# Editing a minibinder against adenine phosphoribosyltransferase

Our target is adenine phosphoribosyltransferase from Halobacteria.

Target sequence: MEYSYYHRRLNTDAVGRYDVTPLFADPGVFDNLVTDVGRPAPGDCTHVAGVEALGLVLGAAVARDLGCGFVPVRKGGKFPLRDEDLHRRQLTDYSGRTKTLELARELVGEGDRVFVVDDWIETGAQMWAAAHLVEDAGASVAGVSVLRAHRDERTRDLFERYDVSSIG

Starting binder: SILSEYSEEEQKRIKEVAEELKKLVEKLKKKEPKSEEEHKYKYALIRRGEQLIHDYKDGNPFPKQMEKIKKAIEKLLQ

Backbone model:
């Protein structure tokens, strides 16, 4: 599907970012979205990583569709794990606040090829942290796929470092 | 594109709103917030404004939302 197919279905009556959840609720639209987001995945991917919050939903569905394992990248403090069982990365969010993303240590490692999924790339900060967490675990980033990516000076280096695909 | 589905008159208005919105977003970035609540609101408006501008540039405008966010930023600036 072209990006305009998804764009027309976004709920813009929201605060901050668009509400993408109508794309999940319609079974035909969600099937198309999972297929389109998963399409760039290399055939040797072992896992999909999904980034909290909505990348968990989309990433889990993509992992299932591809026959890959799923690993969540979560906001700091959400895993019921001790510090020694976690990889952590900090980022500066859109409002200038420090946020933390976490990945459990034992889920992926050397030899694993991880496809990273989220709904949006805006500044790239969240995706940088997620990709670095995969690498901290000893795995490689096989690619990145999102519904929509902003392509500007803030994201240029991310796109040069990783194979980033977006529908829009 | 979605943009091309609008009349020529509508496309001209959409372009004007996008240009105004871009300027207002840049002004809002420079405004010091007076409270934590205003800080959150400021950055919610900046984020939405930048999304709308990127969408317009790609031919996918949300014209009613562009007008709404423009007015909300104007109100916050004064």
């Amino acid at each position: 599907m072209e990006y305009s197919y998804y764009h027309r279905r976004l709920n813009t009556d929201a605060v901050g970012r668009y509400d993408v959840t109508p794309l999940f609720a319609d079974p035909g639209v969600f099937d198309n979205l999972v297929t389109d987001v998963g399409r760039p995945a290399p055939g040797d991917c072992t896992h999909v990583a999904g980034v909290e919050a909505l990348g968990l939903v989309l990433g889990a569905a993509v992992a299932r569709d591809l026959g890959c394992g799923f690993v969540p990248v979560r906001k700091g403090g959400k895993f019921p794990l001790r510090d020694e069982d976690l990889h952590r990365r900090q980022l500066t969010d859109y409002s200038g606040r420090t946020k933390t993303l976490e990945l459990a240590r034992e889920l992926v490692g050397e030899g694993d090829r991880v496809f990273v999924v989220d709904d949006w790339i805006e500044t790239g900060a969240q995706m940088w942290a997620a990709a670095h967490l995969v690498e901290d675990a000893g795995a490689s980033v096989a690619g990145v796929s999102v519904l929509r990516a902003h392509r500007d000076e803030r994201t240029r280096d991310l796109f040069e470092r990783y194979d980033v695909s977006s529908i829009g | 594109s979605i943009l091309s589905e609008y009349s020529e008159e509508e496309q001209k208005r959409i372009k004007e709103v996008a240009e105004e919105l871009k300027k207002l977003v840049e002004k809002l970035k420079k405004k010091e917030p007076k409270s934590e609540e205003e800080h959150k609101y400021k950055y919610a408006l900046i984020r939405r404004g930048e999304q709308l501008i990127h969408d317009y540039k790609d031919g996918n405008p949300f014209p009613k939302q562009m007008e709404k966010i423009k007015k909300a930023i104007e109100k916050l600036l004064q």

Every structure and binding outcome that follows is computed, not measured.

## The second helix and the loop beyond it

We begin with Glu36Phe, in the binder's second helix, where the glutamate forms a salt bridge with target Arg97. With this edit installed, we get a predicted inferior binder. The model cannot place it with confidence, so we have no new contacts to read, though losing the charge pair is a plausible cost.

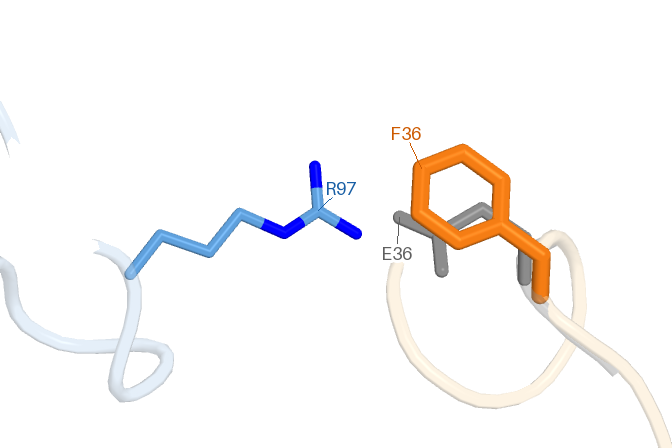
Glu36Phe beside target Arg97, with the old side chain gray, the new one orange and target residues blue. In every panel, a dashed line is a polar contact in that particular model; a bond that most other predictions lack is treated as absent in the text.

Now take Asn60Leu, in the loop after that helix. The asparagine rests against target Tyr3 and His7, and its backbone hydrogen-bonds to that histidine. The binder carrying Asn60Leu is predicted to outperform the starting design. Leucine keeps those contacts, although binder His39 and His54 lose hydrogen bonds to the target. A nonpolar side chain probably suits these rings better. We carry Leu60 forward.

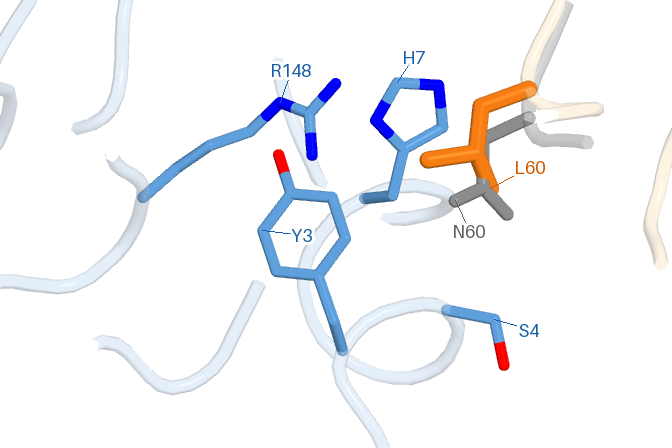
Asn60Leu with target Tyr3, Ser4, His7 and Arg148.

Next comes Glu50Leu+Phe62Leu. On the helix, Glu50 hydrogen-bonds to target Tyr94; in the loop, Phe62 lies against target His7, Thr12 and Tyr18. The pair weakens predicted binding relative to the best design so far. Leu50 finds no lasting partner, while Leu62 keeps the same neighbors. The lost bond or the lost ring could be responsible, and we cannot separate them.

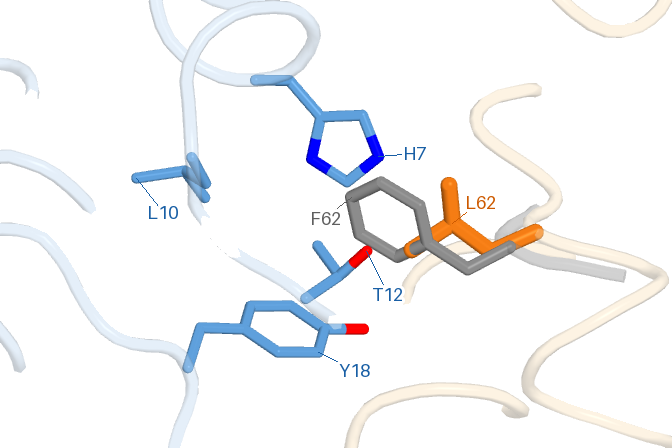
Phe62Leu among target His7, Leu10, Thr12 and Tyr18.

## Around the rim

Gln65His takes us to the third helix, where the glutamine leans on target Thr12. With histidine installed, we expect a poorer binder. Yet it keeps that contact and adds hydrogen bonds to the threonine's backbone and side chain. The contacts don't explain this result, so be wary of judging an edit by hydrogen bonds alone.

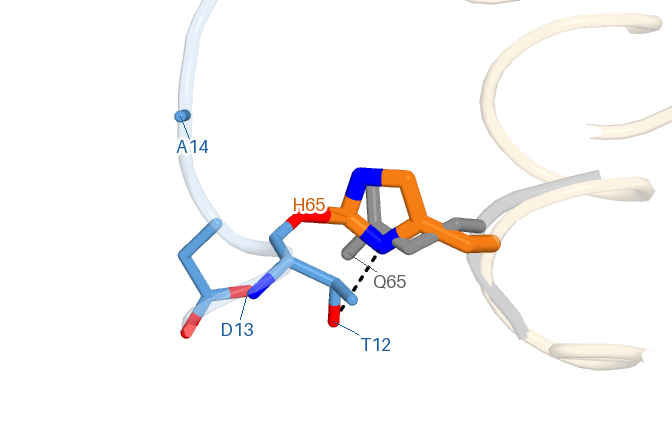
Gln65His near target Thr12, Asp13 and Ala14.

What about Asp58Gln? This aspartate, late in the second helix, makes a salt bridge with target Arg148. The binder carrying glutamine underperforms the best design so far in predicted binding. Gln58 only grazes the arginine, presumably because a neutral amide lacks the charge that holds the pair together.

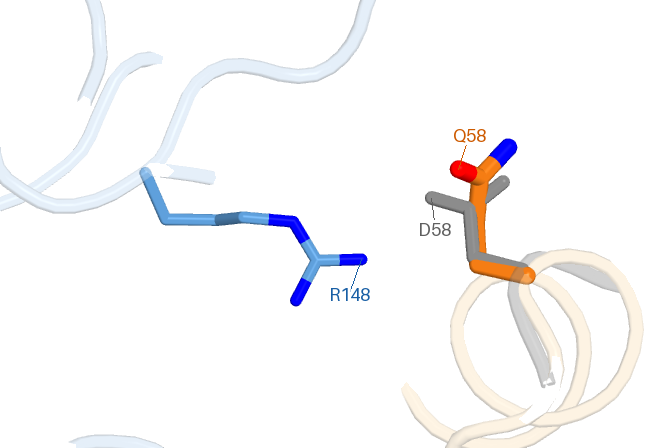
Asp58Gln opposite target Arg148.

Earlier in that helix, Tyr43Met replaces a ring that sits against target Ser95. The edit weakens modelled binding. Methionine touches both Tyr94 and Ser95 of the target, but binder Glu50 loses its hydrogen bond to that tyrosine, and binder His39 parts from target Arg97. Those losses may outweigh what the flexible chain gains.

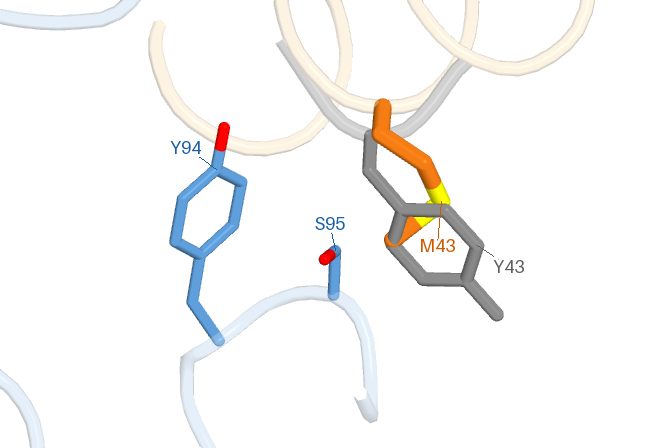
Tyr43Met beside target Tyr94 and Ser95.

Glu36Val returns us to the glutamate paired with target Arg97. With valine installed, the binder is predicted to be inferior. Valine hardly reaches the arginine, and binder His39 loses contact with it too. Large and small nonpolar replacements both fall short here, which suggests that the negative charge matters.

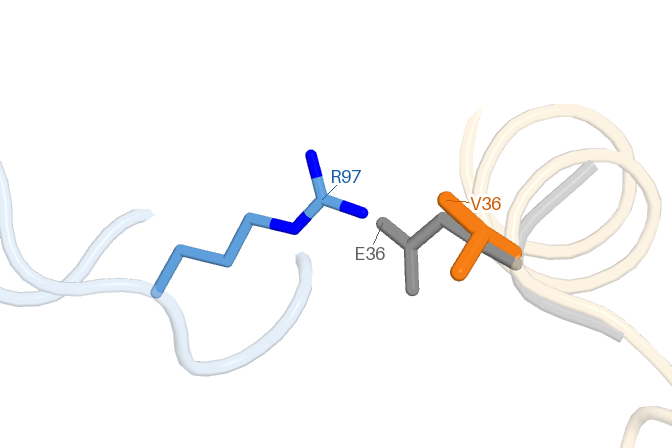
Glu36Val beside target Arg97.

## Along the target's first helix and adjoining loop

Consider Arg48Gln+Phe62Tyr. From the second helix, Arg48 hydrogen-bonds to the target backbone at Thr12 and Ala14 and contacts target Gly16 and Tyr18. Phe62 sits against target His7, Thr12 and Tyr18. The binder carrying both edits outperforms the best design so far in computed binding.

Gln48 bonds to the target backbone at Ala14 and Gly16 and lies against target Val15 and Gly16. Tyr62 keeps the ring's contacts and adds hydrogen bonds to the backbone and side chain of target His7. Binder Gln65 also gains a bond to the backbone of target Thr12. Well-placed polar groups probably help, but neither edit can take the credit alone. Both go forward with Leu60.

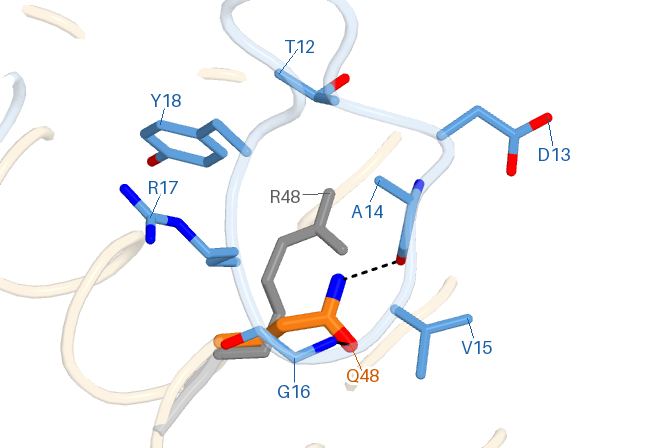
Arg48Gln along the target loop from Thr12 to Tyr18.

Now we have Leu52Gln+Leu60Tyr. On the second helix, Leu52 touches target Tyr18; Leu60 touches target Tyr3 and His7, with a backbone hydrogen bond to the latter. Together the edits weaken predicted binding. Gln52 adds a hydrogen bond to target Tyr18, while Tyr60 reaches target Ser4 but loses the backbone bond. Burying a polar amide or shifting the loop might be the cost.

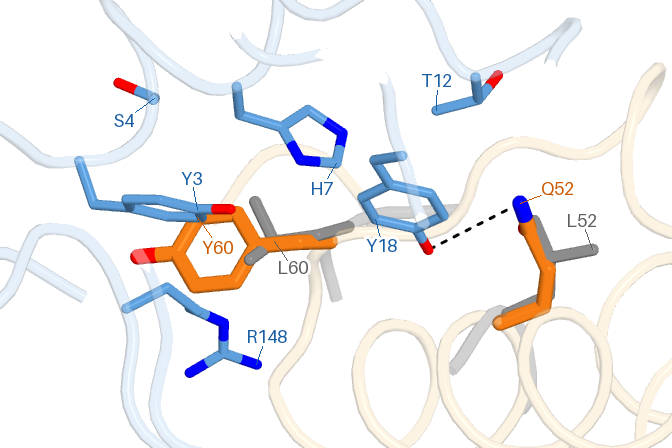
Leu52Gln+Leu60Tyr with target Tyr3, Ser4, His7 and Tyr18.

## Along the binder's second helix

Lys40Glu reverses a charge at a helix position with no persistent target contact. With it installed, we expect an equivalent binder. The glutamate finds no steady partner either, which likely explains the indifference. Lys40 stays.

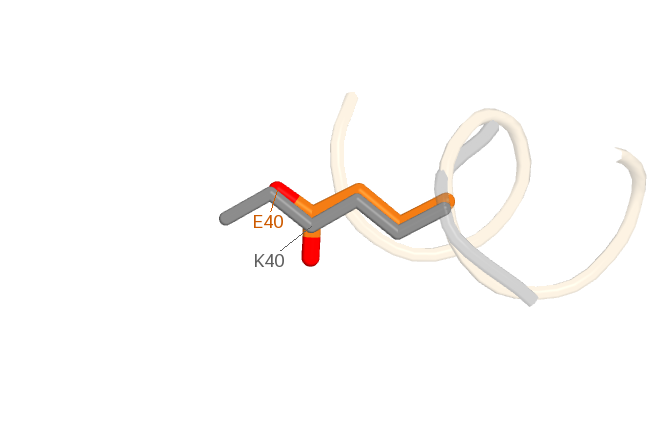
Lys40Glu, with no target residue near enough to draw.

Glu5Arg+Gln48Phe changes an early loop residue that salt-bridges to target Arg8, and the glutamine bonded to the target backbone at Ala14 and Gly16. The combination weakens computed binding. Arg5 has no stable contact, and Phe48 spreads over the target loop without hydrogen-bonding to it. Binder Ile2 also loses target Ser4 and Arg8, and binder Tyr62 loses its bond to the side chain of target His7. Charge repulsion and unsatisfied backbone groups are both plausible causes.

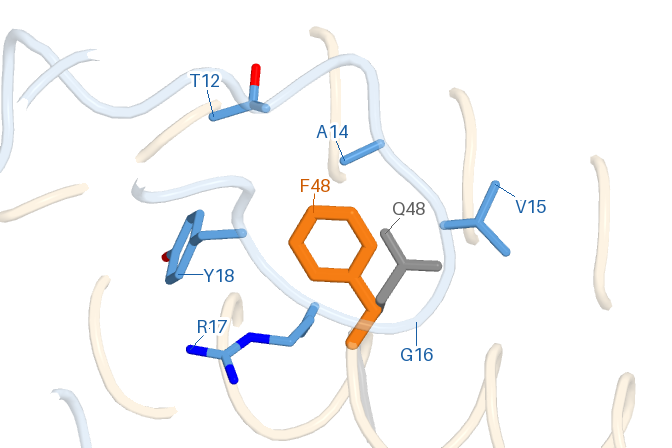
Gln48Phe against target Thr12, Ala14, Gly16, Arg17 and Tyr18.

In Arg47Tyr, the original arginine salt-bridges to target Glu122 and touches target Tyr94 and Arg17, the latter a fellow positive charge. The edit has essentially no effect on predicted binding. Tyrosine keeps those neighbors, reaches target Gly16 and hydrogen-bonds to the glutamate. Giving up both an attraction and a repulsion may be an even trade. We keep Arg47.

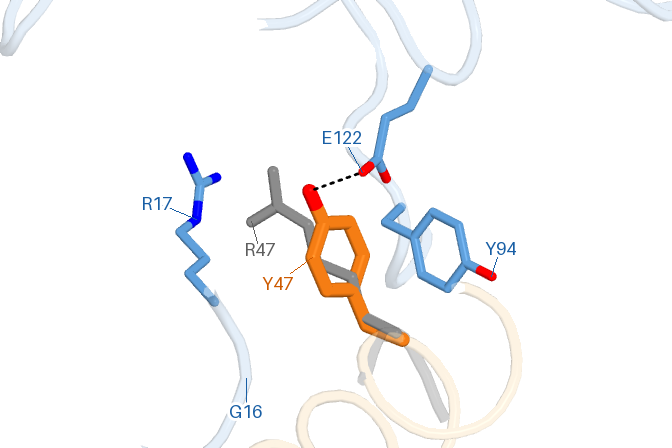
Arg47Tyr among target Gly16, Arg17, Tyr94 and Glu122.

## Around target His7, Tyr18 and Arg148

Tyr62Ser replaces the loop tyrosine that bonds to target His7 and nestles among target His7, Thr12 and Tyr18. With serine installed, the prediction is an inferior binder. Serine scarcely brushes those residues, and binder Gln65 loses its bond to the target backbone. A hydroxyl seems of little use without the bulk to reach this surface.

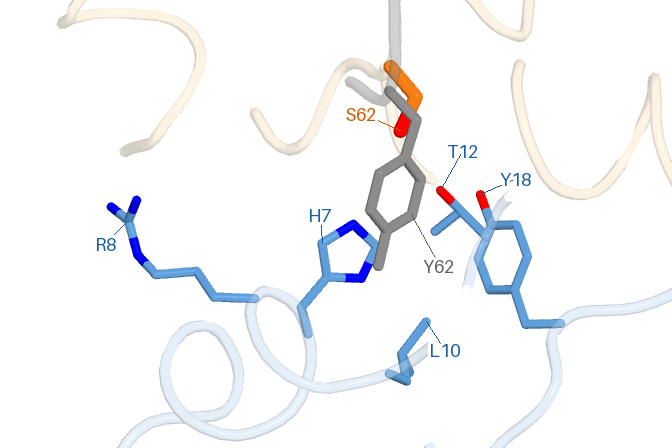
Tyr62Ser facing target His7, Thr12 and Tyr18.

Asp58Tyr revisits the salt bridge to target Arg148. The binder carrying this tyrosine is expected to underperform the best design so far. Despite its size, the ring makes only glancing contact with the arginine. As with glutamine, the missing charge is the likely reason.

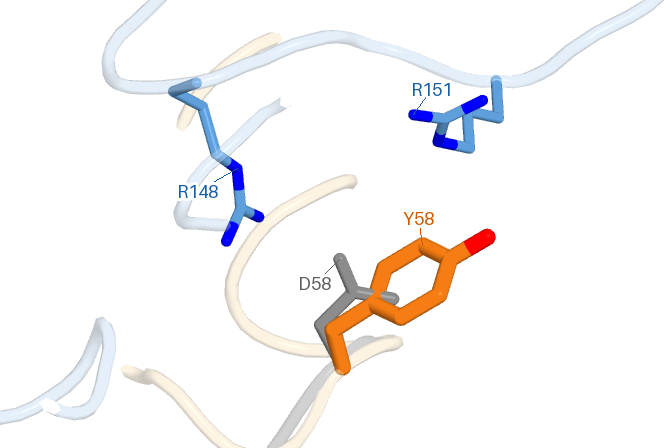
Asp58Tyr near target Arg148 and Arg151.

Next is Gln51Lys+Tyr62Ile. On the second helix, Gln51 rests on target Tyr18 and Trp120, while Tyr62 bonds to target His7 and touches target Thr12 and Tyr18. The pair leaves predicted binding about the same. Lysine adds contact with target His150 and a salt bridge to target Glu122; isoleucine keeps the tyrosine's neighbors without its hydrogen bonds. A gain may be offsetting a loss, though nearby contacts shift too. Neither edit is kept.

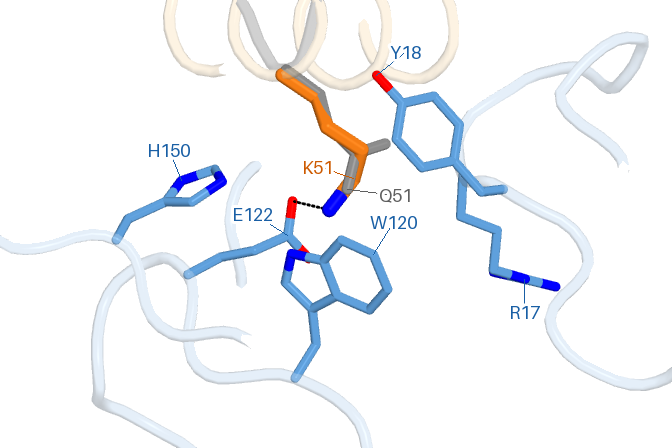
Gln51Lys among target Tyr18, Trp120, Glu122 and His150.

Tyr62Trp puts a larger ring in that same spot against target His7, Thr12 and Tyr18. With tryptophan installed, the binder is modelled as equivalent. It bonds to the histidine's side chain, no longer to its backbone, and also reaches target Arg8. Broader packing perhaps makes up for the missing bond. Tyr62 stays.

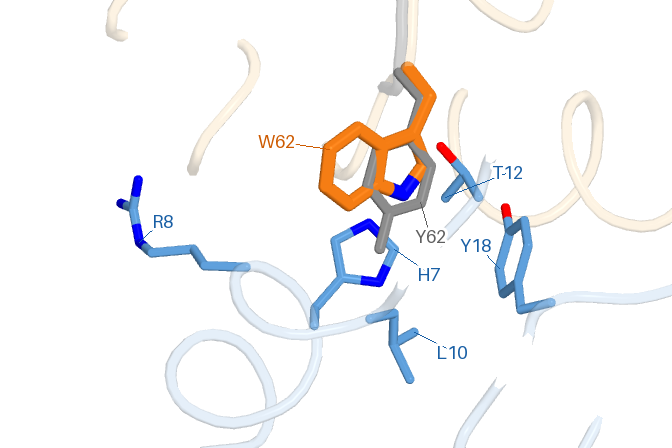
Tyr62Trp with target His7, Arg8, Thr12 and Tyr18.

Gln51Phe replaces the glutamine lying against target Tyr18 and Trp120. The binder carrying it outperforms the best design so far in predicted binding. Phenylalanine keeps both contacts and extends to target Arg17, Glu122 and His150. The binder backbone at positions 51 and 52 now hydrogen-bonds to target Tyr18, and binder Gln48 gains a bond to the backbone of target Thr12. The ring probably fills this aromatic-rich patch better and settles the helix against it. We keep Phe51.

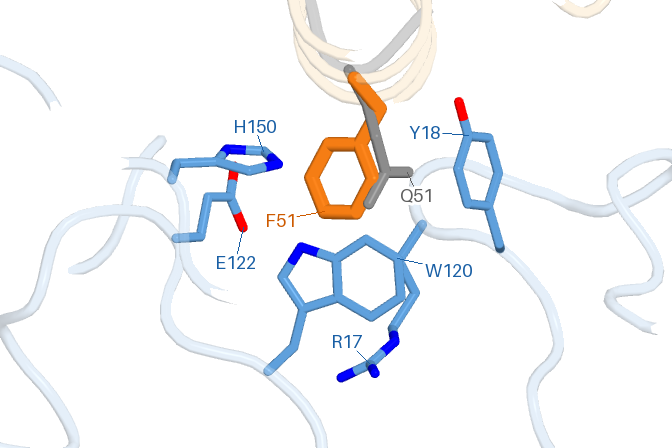
Gln51Phe among target Arg17, Tyr18, Trp120, Glu122 and His150.

## The interface as a whole

Our best design overall carries Arg48Gln+Gln51Phe+Asn60Leu+Phe62Tyr. It is predicted to bind far better than the start, with a confidently modelled interface.

Final binder: SILSEYSEEEQKRIKEVAEELKKLVEKLKKKEPKSEEEHKYKYALIRQGEFLIHDYKDGLPYPKQMEKIKKAIEKLLQ

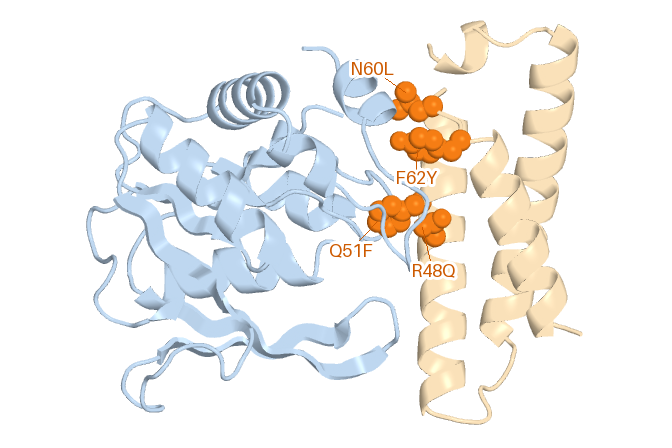
The final complex, with the target pale blue, the binder pale orange and side chains that differ from the start as orange spheres.

So what does this target want? The predictions favor phenylalanine at binder position 51, against target Tyr18, Trp120 and His150, and leucine at 60, against target Tyr3 and His7. At 62 they favor a large ring that can hydrogen-bond, either tyrosine or tryptophan. Glutamine at 48 appears to suit the target's loop backbone, although we only see it introduced alongside another edit.

Around that center, the predictions favor keeping binder Glu36 and Asp58 opposite target Arg97 and Arg148, and leaving binder Tyr43 and Gln65 in place. They argue against neutralizing those acids or shrinking position 62 to serine. More tentatively, since the evidence comes from paired edits, they argue against a positive charge facing target Arg8 and against nonpolar side chains at binder positions 48 and 50.